The target is 3-hydroxyacyl-ACP dehydratase from Actinomycetes.

Target sequence: MTQVVHDPSAAPGRTEAVASFPVDAGDPVFPGHYPGYPVLPGVYLIEYADRAVRAQPALAAGGPPVRLAAVERCRFLAPVYPGDVVTIALTAEDTEAGLRCTAKAATGRGPAADITLSYRREQAG

Starting minibinder sequence: ELRMRLDEQDNLIVIDLDLPPDRRTFVYDPDGRPLNGGRFSAHSPGAPPDRDPEVQRRHVRLLLRIFRR

Folding the sequences together gives this model.
């Protein structure tokens, strides 16, 4: 993750942000995934989404730590290749237990994944 | 569409695949071994099916890292 841009026009009760992840062709995942047909594993998009969530100012500013409780939904829409740049468009909403985040992953080729993450605060509060 | 969570002991990864009319549930240990005979594949449309057990283990281990981060 190299950039996070917060959208100040976000609706009340929601946080919106965009993060960018260049896909490094030298990433050690590619020789094994797959020889002759390098493609980013779909689970890496889940990792990118989690990193983008944790980089948001509310969490980075020393708020209570959160743990990923579930991937509530994950749809992989298109392959991502070495050299692409993945953008993660996040919407985060407070819940009683923690956060629910929707991540829309896209590249210059179009939408790549839709991912919904739910997080729980470490202590009930 | 996929859903993912840890089991009650935070030790196993549970993956639900909703593929109507069927729904499949896959369970993996922390080393990425399937416990119910199924295989998880997190590939994009148009990519080759993932048949390599070592690739599957890597993907499951990454998921566990994310959940335990």
């Amino acid at each position: 993750m190299t950039q996070v841009v917060h959208d100040p026009s976000a609706a009340p009760g929601r946080t919106e942000a965009v993060a960018s992840f260049p896909v490094d062709a030298g990433d050690p995942v590619f020789p094994g995934h797959y020889p002759g047909y390098p493609v980013l594993p779909g689970v890496y998009l889940i990792e990118y989404a989690d990193r983008a969530v944790r980089a948001q100012p509310a969490l980075a500013a020393g708020g209570p730590p959160v743990r990923l409780a579930a991937v509530e939904r994950c749809r992989f829409l298109a392959p991502v290749y070495p050299g692409d740049v993945v953008t993660i468009a996040l919407t985060a909403e407070d819940t009683e237990a923690g956060l629910r985040c929707t991540a829309k992953a896209a590249t210059g080729r179009g939408p790549a994944a839709d991912i919904t993450l739910s997080y729980r605060r470490e202590q009930a509060g | 569409e996929l859903r993912m969570r840890l089991d009650e002991q935070d030790n196993l990864i549970v993956i639900d695949l909703d593929l109507p009319p069927d729904r499949r549930t896959f369970v993996y240990d922390p080393d990425g071994r399937p416990l119910n005979g199924g295989r998880f594949s997190a590939h994009s449309p148009g990519a080759p099916p993932d048949r390599d057990p070592e690739v599957q283990r890597r993907h499951v281990r990454l998921l566990l890292r994310i959940f335990r981060r």

All structures and binding changes described here are computed predictions, not measurements.

The first mutant combines D22S, H43D and A47D, and in predicted binding it ties with the starting design. In a binder loop, His43 only grazes the target's Phe76, whereas Asp43 hydrogen-bonds to its His33 and Tyr34. Position 47 trades a light touch on target Tyr37 for one on Val39, and position 22 has no lasting contact either way. The new hydrogen bonds bring no evident net gain, so the start remains the running best.

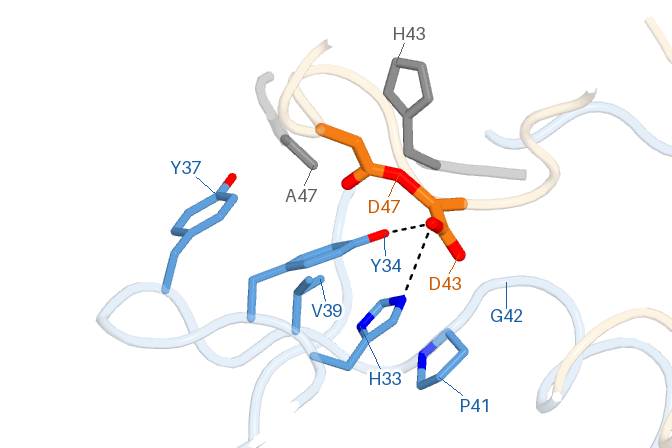
H43D and A47D, with old side chains in gray, new ones in orange, and target residues including His33, Tyr34, Tyr37 and Val39 in blue. These views use one predicted model apiece and draw its polar contacts as dashes; only those that persist from model to model count as bonds in the text.

The V55N mutant, built from the running best, is predicted to bind neither more strongly nor more weakly. Val55, on the binder's helix, brushes the target's Gly32, His33 and Tyr34. Asparagine hydrogen-bonds to the Gly32 backbone and rests against His33, which perhaps only repays the cost of taking water off the amide.

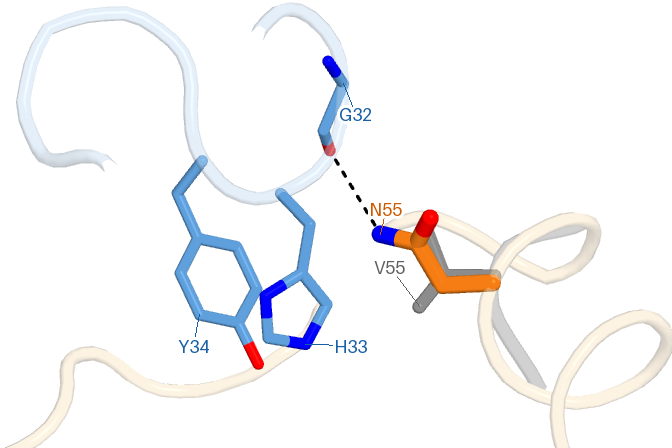
V55N beside target Gly32, His33 and Tyr34.

With G46N, P48G and F67W, the modelled interface is likely worse than that of the running best. Binder positions 46 and 48 let go of target Tyr37, and the binder's Asp50 leaves target Tyr34. On the helix, Trp67 hydrogen-bonds to the backbone of target Leu68 but loses the phenylalanine's contact with Ala69. Moving a glycine and removing a proline may unsettle the loop, though the three effects cannot be separated.

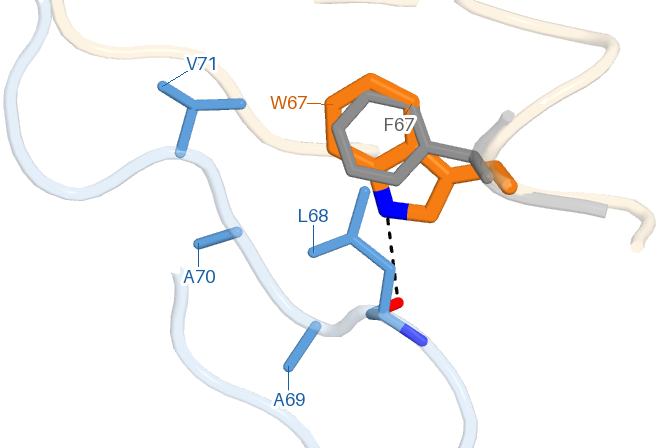
F67W beside target Leu68, Ala69, Ala70 and Val71.

Basically, H59F pushes predicted binding upward. The helix residue His59 lies against the target's Pro41 and Val43; phenylalanine keeps both and also reaches His33. A nonpolar ring plausibly suits this largely hydrophobic patch. Elsewhere, binder Arg3 gains a hydrogen bond to the backbone of target Glu72 and binder Leu63 meets target Ile46, while contacts from binder Leu2 and Asp50 to target Phe76 and Tyr34 lapse. This mutant becomes the running best.

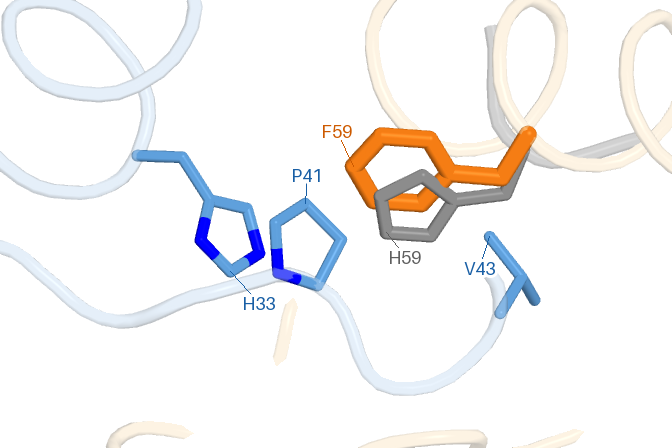
H59F with target His33, Pro41 and Val43.

Judged against the new running best, T25I, H43D and A47D together confer no change in predicted binding. The binder's Asp43 hydrogen-bonds to target Tyr34, its Asp47 settles against target Val39, and position 25 stays out of the interface. The loop gains a backbone hydrogen bond from Ala42 to target Gly42 but loses one from Gly46 to target Tyr37, which looks like an even trade.

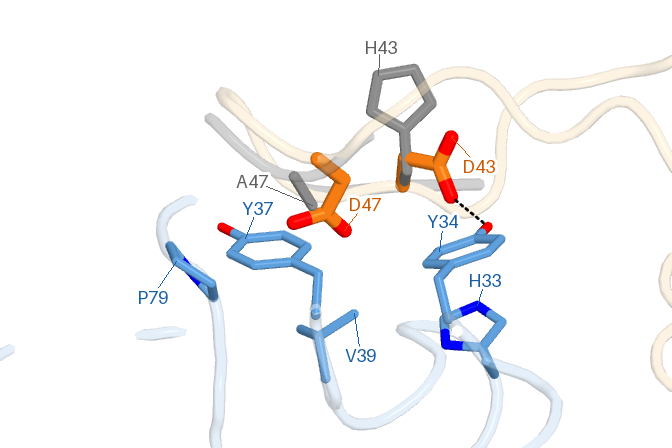
H43D and A47D among target His33, Tyr34, Tyr37, Val39 and Pro79.

Relative to the running best, H43D alone seems to disfavor complex formation in the model. This time the aspartate makes no hydrogen bond, merely exchanging a faint contact with target Phe76 for one with His33. The binder's Gly46 loses its bond to target Tyr37, and its Phe59 comes away from target His33 and Pro41. An unpaired carboxylate may be disturbing the packing nearby.

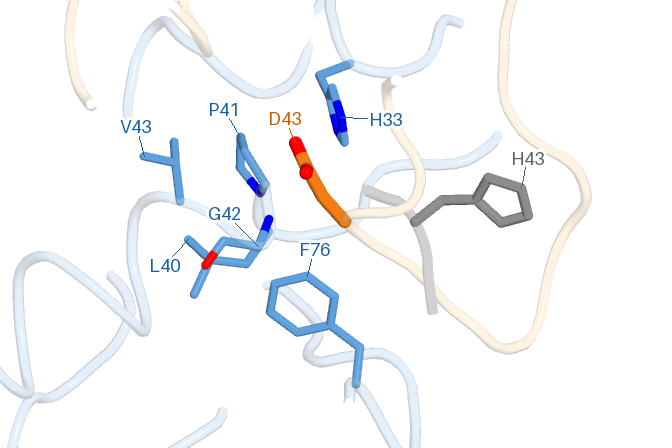
H43D with target residues including His33, Pro41, Val43 and Phe76.

A47D alone against the running best is a predicted tie. Where the binder's alanine skims target Tyr37, aspartate leans on Val39, and the loop again swaps its backbone bond with Tyr37 for one with target Gly42. This substitution is therefore enough to produce the swap, but it is not carried forward.

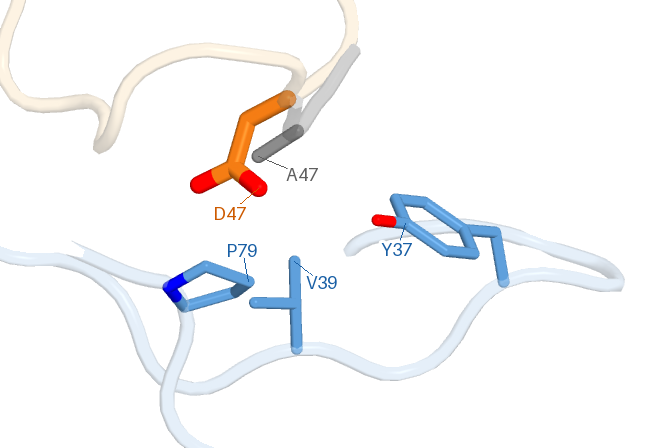
A47D near target Tyr37, Val39 and Pro79.

Made from the running best, the S44L mutant is predicted to be the weaker binder. The loop's Ser44 hydrogen-bonds to the backbone of target Ala78 and fits against Ala78 and Pro79. Leucine has no hydroxyl to make that bond and lies on target Phe76 instead. A few contacts appear elsewhere, but binder Phe59 loses target His33 and Pro41, and binder Leu63 loses target Val43. A small polar residue probably seats this loop better.

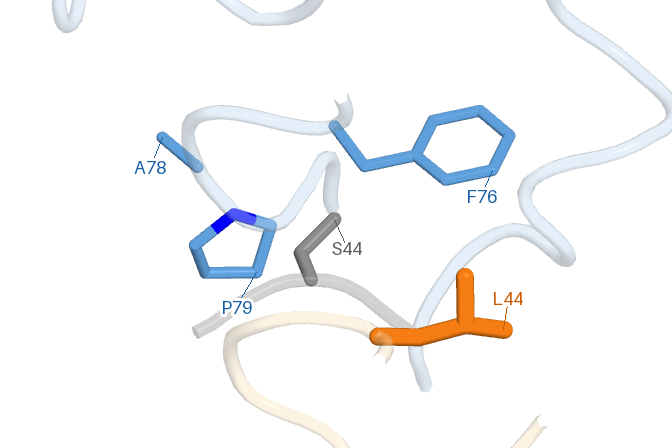
S44L with target Phe76, Ala78 and Pro79.

For P48W, the computed interface is likely on a par with that of the running best. The binder's proline contacts both Tyr34 and Tyr37 of the target; tryptophan keeps only Tyr34 and adds a backbone hydrogen bond to it. Binder His43 also engages target His33 and Tyr34, yet these additions bring no overall advantage, and the proline stays.

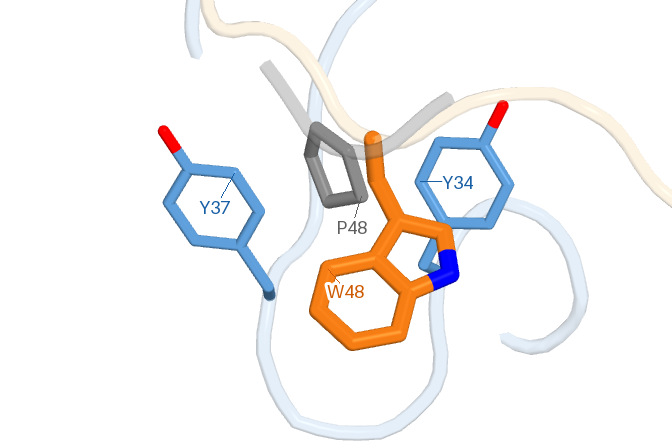
P48W beside target Tyr34 and Tyr37.

Taken together, T25I, H43D and R51D move predicted binding essentially nowhere. Binder positions 25 and 51 have no persistent target contact before or after. Asp43 replaces the histidine's slight touch on target Phe76 with hydrogen bonds to His33 and Tyr34, and the surrounding loop adds contacts to target Gly42 and Tyr34. Once again, more polar bonds along this loop do not add up to a better design.

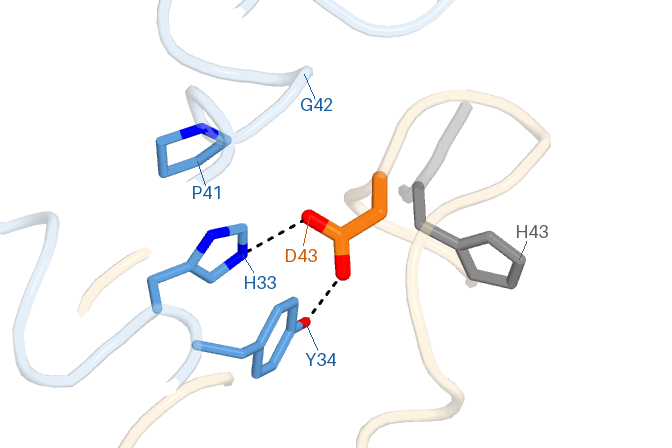
H43D with target His33, Tyr34, Pro41 and Gly42.

Set against the running best, R3S, D18E and R69G confer greatly diminished predicted binding. The binder's terminal Arg69 forms salt bridges with the target's Glu47 and Asp50, despite lying close to its Arg54, and glycine gives up both. Binder Ser3 still touches target Glu72 but lacks the arginine's hydrogen bond to its backbone, while position 18 holds no contact in either form. A new salt bridge from binder Asp10 to target Arg67 does not compensate. The lost terminal charge pairs are the likeliest cause, although R69G is not tested alone.

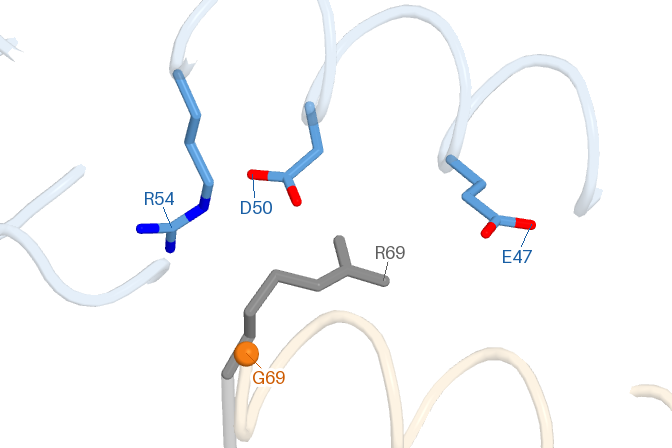
R69G opposite target Glu47, Asp50 and Arg54.

Compared with the running best, L2P, P45E and F67Y seem to strongly disfavor the modelled complex. Leu2, in the binder's first strand, makes a backbone hydrogen bond with target Cys74. Proline, which has no amide hydrogen, touches Cys74 without making that bond. Binder Glu45 keeps the contact with target Leu77, and Tyr67 keeps the packing on target Leu68, Ala69 and Ala70 while adding a hydrogen bond to the Val71 backbone. Broken strand pairing is the natural suspect, but the other substitutions may contribute.

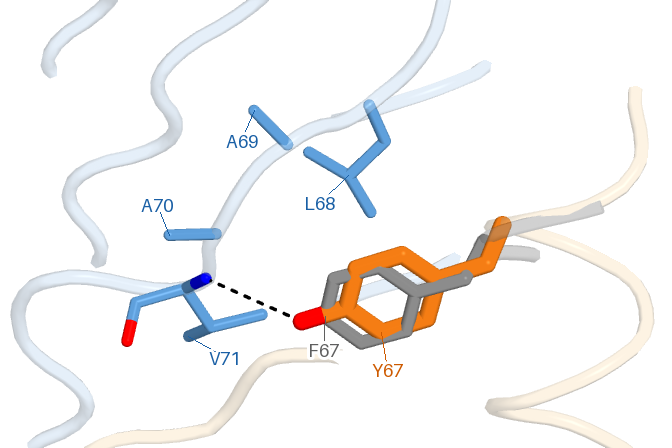
F67Y with target Leu68, Ala69, Ala70 and Val71.

For S41F, H43D and F59H versus the running best, the predicted advantage goes to the mutant. The binder's Ser41 has no stable target contact, whereas Phe41 reaches from the loop onto target Val43. The restored His59 keeps target Pro41 and Val43 but gives up His33. Position 43 shifts its glancing contact from target Phe76 to Tyr34, which binder Asp50 also contacts again. Since H43D and histidine at 59 were each less favorable earlier, extra hydrophobic cover on Val43 is an appealing explanation, though S41F is not isolated. All three substitutions pass into the running best.

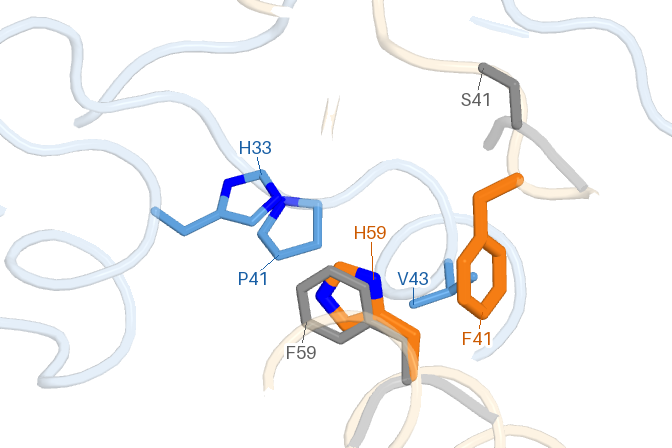
F59H and S41F around target His33, Pro41 and Val43.

The E1R mutant of this running best is expected to be neither a stronger nor a weaker binder. The binder's Glu1 forms a salt bridge with target Arg73; arginine puts a like charge there and lies against target Arg75. The contacts do not explain this tolerance, though a chain end may adjust easily. Glu1 is retained.

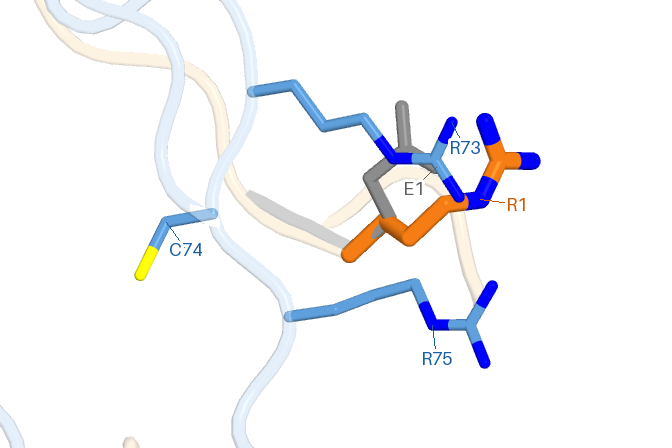
E1R beside target Arg73, Cys74 and Arg75.

With H59V, F67E and R68Q, the predicted interface is likely far worse than that of the running best. Binder Val59 still meets target Pro41 and Val43, and Gln68 turns a marginal contact with target Arg67 into a backbone hydrogen bond. Binder Glu67, however, scarcely reaches the target's Leu68, Ala69 and Ala70, which phenylalanine covered. A carboxylate is probably a poor match for that nonpolar stretch, although the smaller residue at 59 could share the blame.

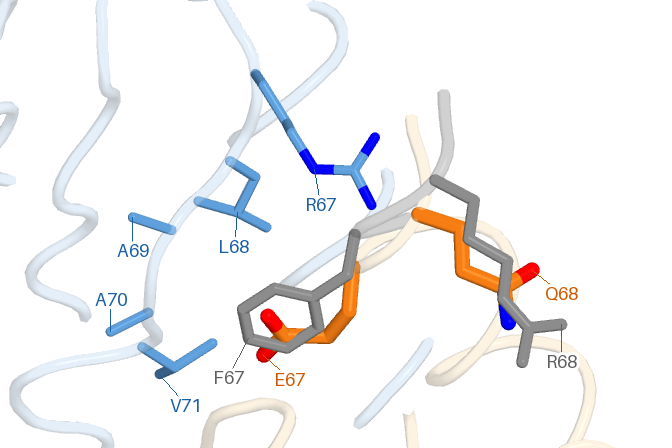
F67E and R68Q along target Arg67 through Val71.

Put simply, F41R drives predicted binding sharply downward. The binder's Arg41 hydrogen-bonds to target Tyr34 but abandons the ring's packing on Val43. Binder Leu63 also loses target Ile46, and binder Arg3 loses its bond to the backbone of target Glu72. As a single substitution, this supports the value of a hydrophobic ring at 41, though the added charge may carry its own penalty.

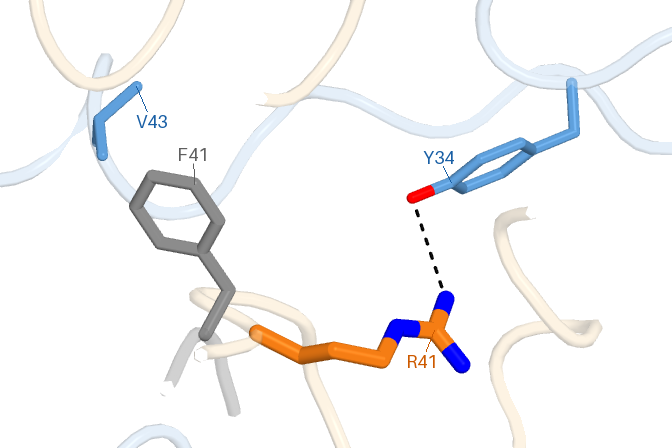
F41R with target Tyr34 and Val43.

The best design overall is thus the one produced by S41F, H43D and F59H. With position 59 back to histidine, it differs from the start only by S41F and H43D. It is predicted to bind far better than the start, and its interface is modelled with confidence.

Final sequence: ELRMRLDEQDNLIVIDLDLPPDRRTFVYDPDGRPLNGGRFFADSPGAPPDRDPEVQRRHVRLLLRIFRR

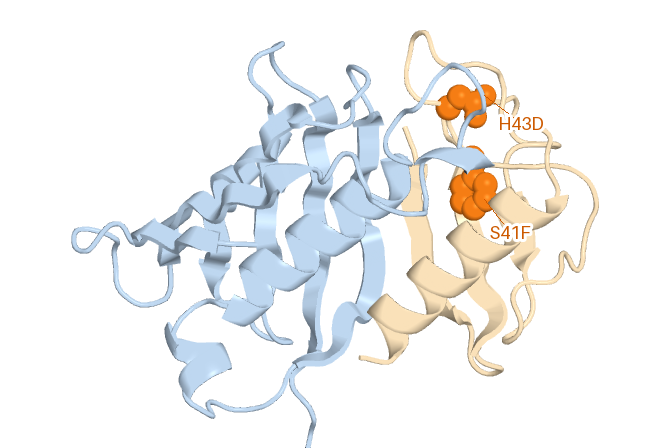
The final complex, with the target in pale blue, the binder in pale orange, and the S41F and H43D side chains as orange spheres.

For this target, the predictions favor a binder that covers the surface around its Pro41, Val43 and Ile46 with mostly hydrophobic side chains. Here those come from Met4, Phe41, Leu62, Leu63 and Ile66, together with a ring at 59. Phenylalanine beats histidine there alongside Ser41, but is untested alongside Phe41. Around this core, the favored designs pair the backbone of binder Leu2 and Met4 with target Cys74 and Val71, lay Phe67 across target Leu68 to Ala70, and offer Arg69 to target Glu47 and Asp50. In the binder's loop, they keep a small serine at 44, along with Gly46 and Pro48 near target Tyr37.

The predictions argue directly against arginine at binder position 41 and leucine at 44. From combined substitutions only, they also caution against proline at 2, an acid at 67 and loss of the basic side chain at 69. Asp43 depends on its surroundings and is unfavorable alone, and extra hydrogen bonds to the target's Gly32, His33 and Tyr34 appear to be no substitute for good nonpolar packing.